Designing a minibinder against SepF

An exposed β-strand poses an awkward chemical problem. Its backbone offers hydrogen bonds to a partner strand, but water offers them too, so a binder must also suit the mix of greasy and charged side chains nearby. The target here, the cell division protein SepF from Clostridiaceae, presents such a strand.

Target sequence: EEAIEPVIQNKKNNKVVNIHTSSSAKVTITKPVAYEEATEICDALKNRRIVLVNTTALEIRIAQRLLDFISGSCYALGGELQEIETGVYILSPSNVEVTNELKSELSSKALFSWTK

Starting binder, 67 residues: MREREMEIEIDFERGIAYVYAYKTFTLEEIKENAKRAVRMFLPKANVEIDKVDETKELYFVAIRIYQ

All structures and outcomes here are computed, with each effect judged by comparing predicted interfaces rather than by experiment.

Initially, binder residues M6, I8, I10 and F12 pair with the target backbone at I29, V27, A25 and S23, while the binder's first helix lies across the neighbouring side chains. Each variant is made from the best design so far, the incumbent, and compared with it.

1. What happens when E5→L in the first strand, F41→L in the first helix and Q67→D at the C-terminus come together? Predicted affinity decreases. Previously, E5 sat near the like-charged target E40, F41 rested against target A25 and I50, and Q67 had no regular partner. The variant cannot be placed reliably, and no single mutation can be blamed.

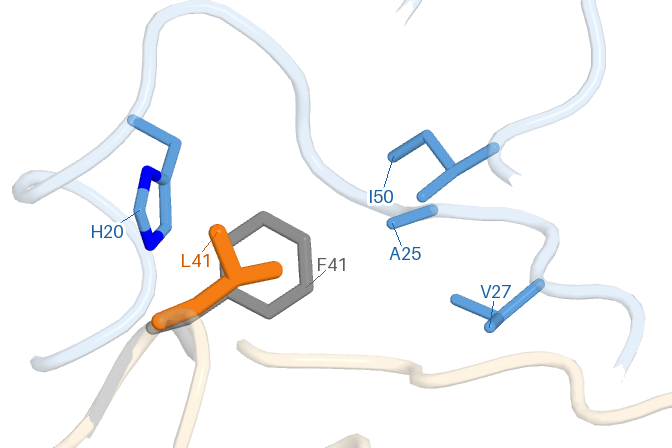
F41→L is overlaid on the earlier pose near target A25, V27 and I50, with the old side chain gray, the new one orange and target residues blue. These views use one predicted model apiece and draw its polar contacts as dashes; a bond that most other predictions lack is treated as absent in the text.

2. What does Q67→Y do at the C-terminus? Predicted affinity is essentially unchanged. The binder settles differently, but neither glutamine nor tyrosine engages the target consistently.

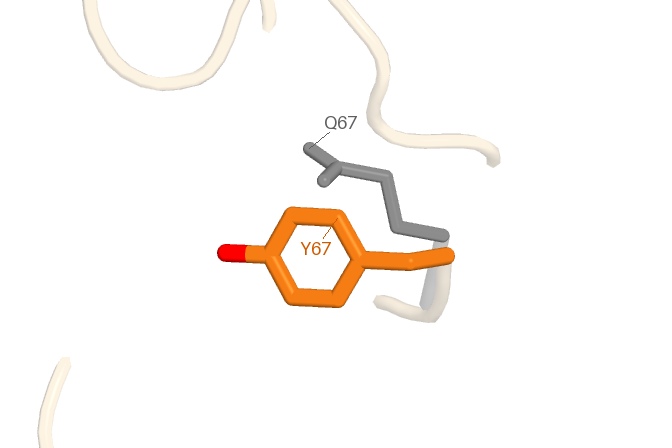
Q67→Y is shown with the old binder overlaid on the new pose and no target residue close enough to draw.

3. How does F12→H fare, just past the first strand? This variant is expected to be a weaker binder. F12 hydrogen-bonds to target S23 through its backbone and lies along S23, S24 and A25. Histidine leaves the binding mode uncertain, perhaps because its smaller, more polar ring covers that stretch poorly.

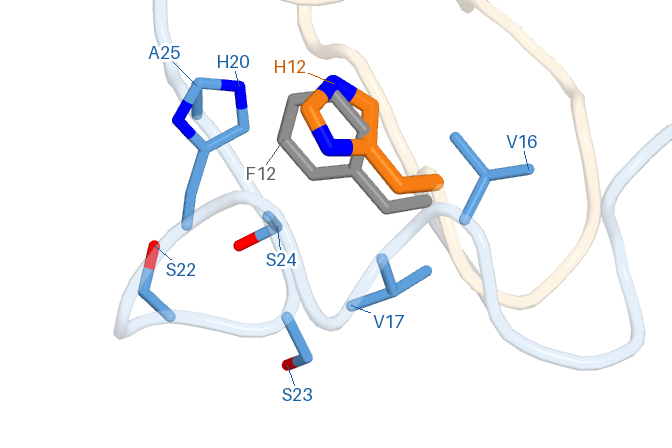
F12→H is overlaid on the earlier pose near target S23, S24 and A25.

4. Does L42→T, in the loop after the first helix, matter? The modelled interface is about as good as before. Neither residue holds a contact with the target. The binder repositions and its R36 meets target W114, without evident benefit.

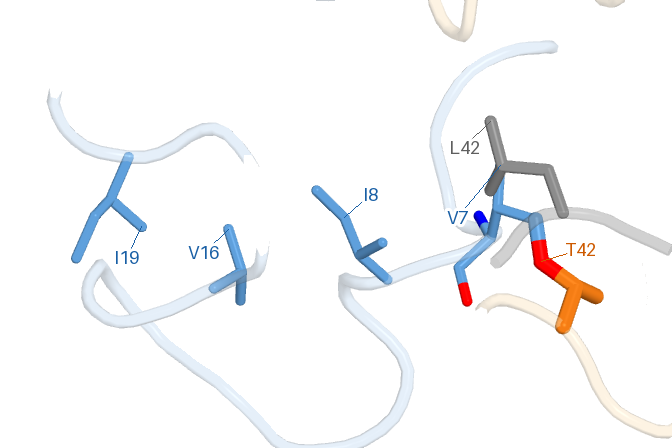
L42→T is shown with target V7, I8, V16 and I19.

5. What about R36→H in the first helix? Predicted affinity increases sharply. Arginine had no lasting partner, whereas histidine touches target L111 as the binder takes a new position. A compact, mostly neutral ring may suit this spot better than a long, charged chain. This variant becomes the incumbent.

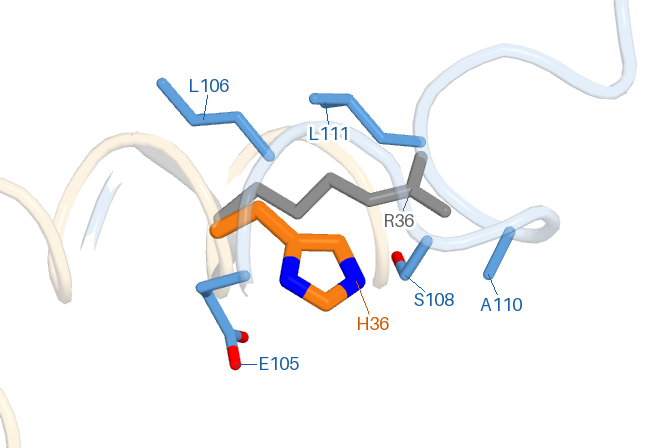
R36→H is shown near target E105, L106 and L111, with the old binder overlaid on the new pose.

6. What follows from M40→S, one helical turn along? The modelled interface deteriorates badly. Methionine nestles against target I50 and L106, and with serine no dependable arrangement emerges. A short, polar side chain probably leaves this hydrophobic patch unfilled.

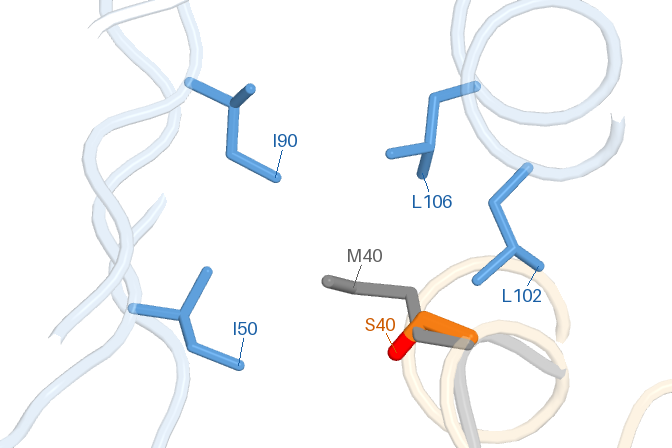
M40→S is overlaid on the earlier pose near target I50, L102 and L106.

7. How does E7→M affect the first strand? It is expected to reduce affinity. Glutamate only grazes target V27, T28 and R49, while methionine leans on R49. Binder R4 also gains a hydrogen bond to the backbone of target K116, and binder E5 reaches target T28. These gains do not explain the decline, though losing a negative charge near R49 might.

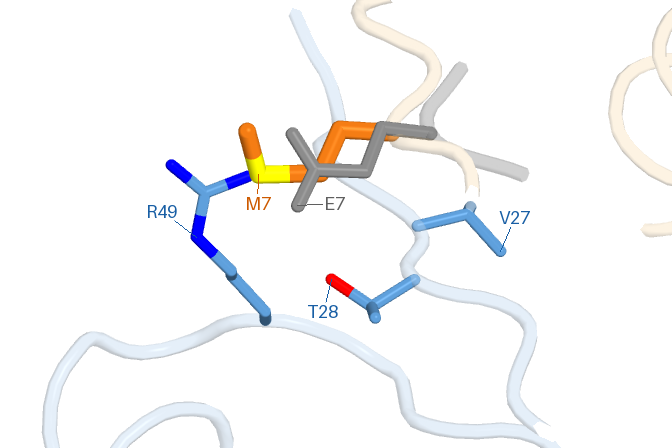
E7→M is shown with target V27, T28 and R49.

8. What does F41→V do at the end of the first helix? The variant is expected to be a much weaker binder. Phenylalanine covers target A25 and I50, but valine touches target I19 instead. Binder M6 and I8 gain contact with target I29, yet that apparently cannot replace the large ring.

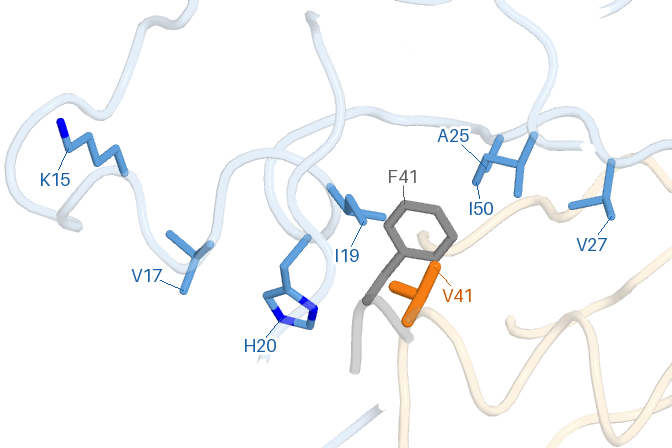
F41→V is shown with target I19, A25, V27 and I50.

9. What comes of shortening a strand side chain with E9→D? Predicted affinity increases. Glutamate merely rests against target K26, whereas aspartate forms salt bridges with both K26 and R49, suggesting a better-placed carboxylate. Binder R4 also pairs with the backbone of target K31, and binder E5 and E7 meet target T28 and R49, respectively. D9 joins H36 in the incumbent.

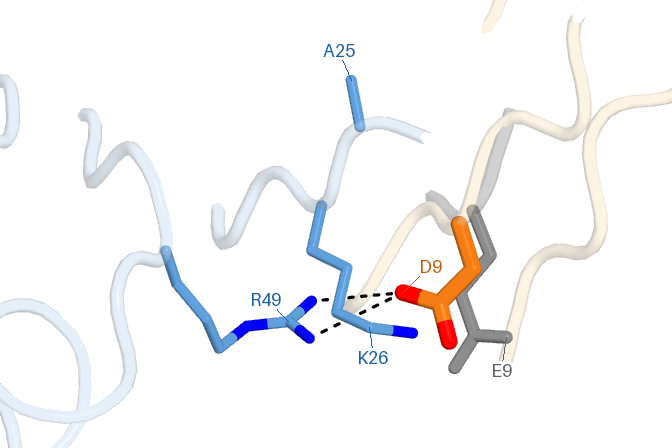
E9→D is shown with target A25, K26 and R49.

10. How does the first helix respond to N33→R? Predicted affinity falls steeply. Both side chains touch target I29, but the binder moves and its E5 loses target T28. Arginine may be too long to fit here without displacing the helix.

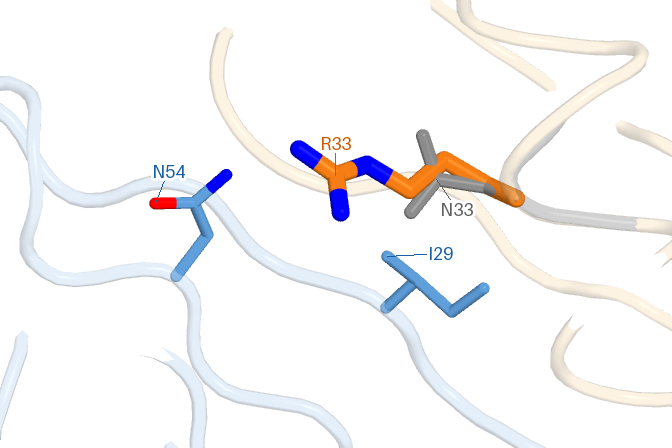
N33→R is shown near target I29 and N54, with the old binder overlaid on the new pose.

11. What if the same helix carries H36→E? The modelled interface deteriorates. In the incumbent, histidine lies against target K109. Glutamate contacts target L111 and F112 instead, and binder E5 loses target T30. Since arginine also trails histidine here, a flexible, charged side chain seems less suitable than the ring.

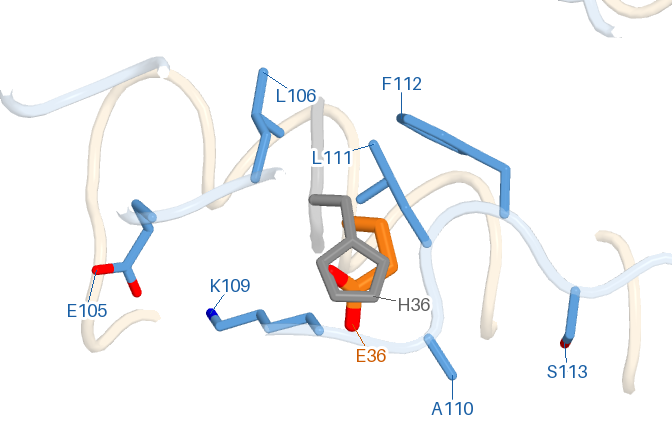
H36→E is shown with target K109, L111 and F112.

12. What is the effect of M40→Q, a helix mutation that roughly preserves size? It is expected to reduce affinity greatly. Methionine now touches target I50, L102 and L106, while the glutamine variant has no convincing placement. Taken with serine, this suggests that the patch needs hydrophobic character as well as reach.

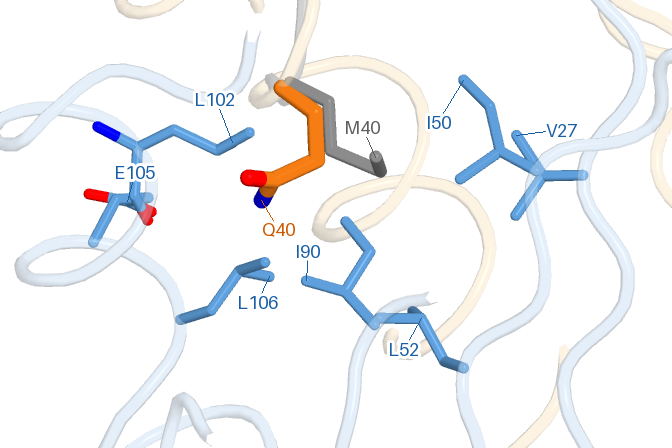
M40→Q is overlaid on the earlier pose near target I50, L102 and L106.

13. How do D9→I in the strand, R39→F in the helix and L42→F in the following loop fare together? Predicted affinity drops heavily. Isoleucine touches target K26 but gives up the salt bridges to K26 and R49. Binder R39 lay against target E105, near the like-charged K109, whereas phenylalanine only brushes these and L102. Position 42 stays unengaged. Binder E7 gains a salt bridge to target R49, but binder R4 loses its backbone pairing with target K31. Losing D9 plausibly contributes, though its effect is not isolated.

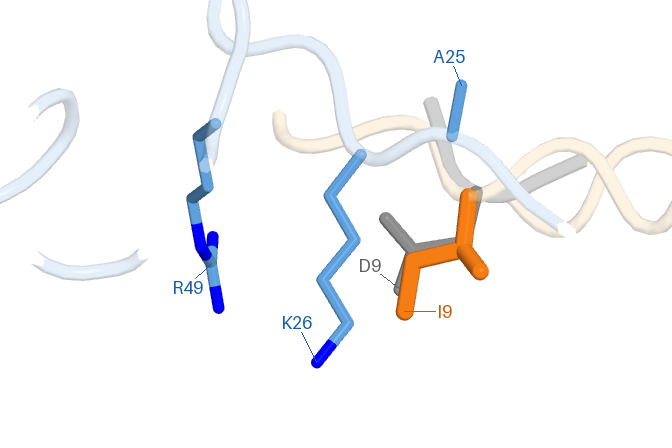
D9→I is shown with target A25, K26 and R49.

14. Does M1→S at the N-terminus make a difference? Predicted affinity holds about level. Methionine had no consistent partner, and serine only skims target E37, while binder R2 loses its packing against that residue.

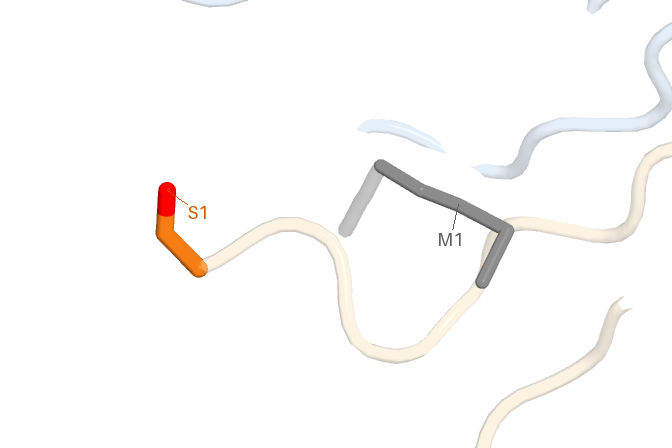
M1→S is shown with the old binder overlaid on the new pose and no target residue near enough to draw.

15. And E13→H, in the loop after the first strand? The modelled interface neither improves nor deteriorates appreciably. Glutamate rests on target S23 and histidine touches it more lightly, so this contact seems to matter little.

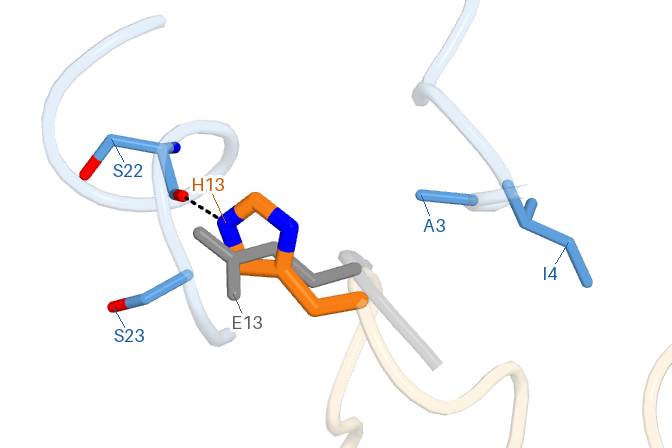
E13→H is shown with target S22 and S23.

16. What results from R4→N and F12→Y, flanking the first strand, plus E32→R in the helix? The combination is expected to enhance affinity. N4 keeps the hydrogen bonds to target K31's backbone, removes a positive charge beside that lysine, and trades contact with target V33 for a hydrogen bond to target E37. Y12 retains target S23 and S24 but loses A25. Where E32 had no partner, R32 hydrogen-bonds to target S113 and the backbone of A110. Binder F41 also reaches target L102. The credit cannot be divided, and all three mutations enter the incumbent.

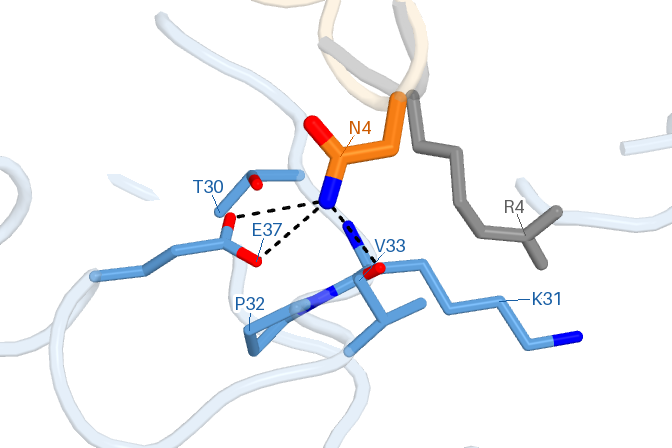
R4→N is shown with target K31, V33 and E37.

17. What does N4→L do in the N-terminal loop? The variant is expected to be a far weaker binder. Leucine keeps the backbone pairing with target K31, but loses the additional hydrogen bond to that backbone and the one to target E37. Binder R32, N33 and H36 also lose links to target A110, L111 and E105, respectively. Both arginine and asparagine can donate side-chain hydrogen bonds, which may be what leucine lacks here.

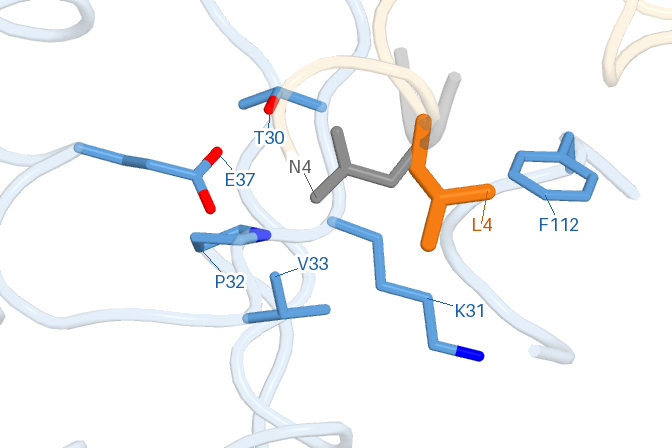
N4→L is shown with target K31, V33 and E37.

18. How does N33→V play out in the first helix? The modelled interface deteriorates markedly. Asparagine fits against target I29 and L111 and hydrogen-bonds to the L111 backbone. Valine cannot make that bond and only glances off both, while binder E29 loses target W114. Given the arginine result, this position appears to need both compactness and polarity.

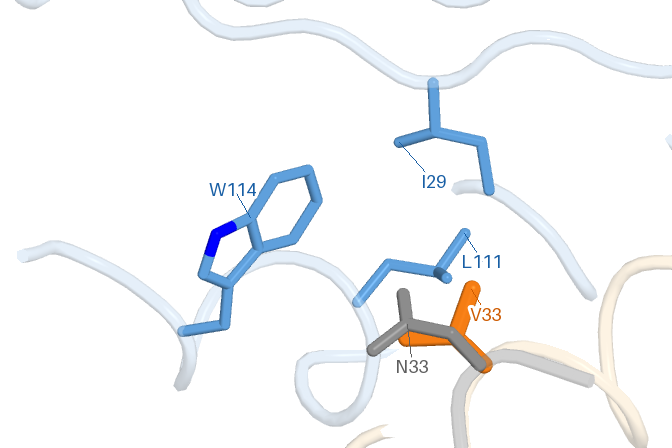
N33→V is shown with target I29, L111 and W114.

The best design overall is variant 16, carrying R4→N, E9→D, F12→Y, E32→R and R36→H. It is expected to be a much stronger binder than the start, and its interface is modelled with confidence.

Final sequence: MRENEMEIDIDYERGIAYVYAYKTFTLEEIKRNAKHAVRMFLPKANVEIDKVDETKELYFVAIRIYQ

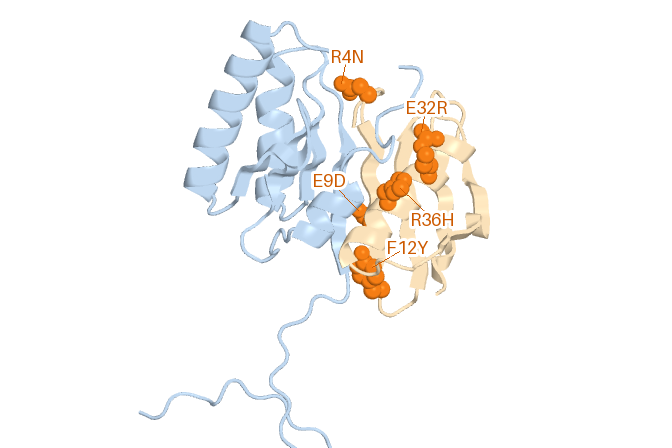
The final complex has the target in pale blue, the binder in pale orange and side chains that differ from the start as orange spheres.

What does SepF want from a binder? The predictions favor a strand that pairs with the target backbone from S23 to K31, through binder positions 4, 6, 8, 10 and 12. Along it, they prefer a hydrogen-bonding side chain at 4, glutamate at 7, aspartate at 9 facing target K26 and R49, and phenylalanine or tyrosine at 12.

On the helix, they favor hydrophobic M40 and F41 over the patch formed by target A25, I50, L102 and L106. Compact, polar N33 and H36 meet the target around L111, with R32 a plausible but unisolated helper. Binder positions 1, 13, 42 and 67 tolerate the single changes tried. The predictions argue against polar residues at 40, a small one at 41, histidine at 12, long charged chains at 33 or 36, and aliphatic replacements for the asparagines at 4 and 33.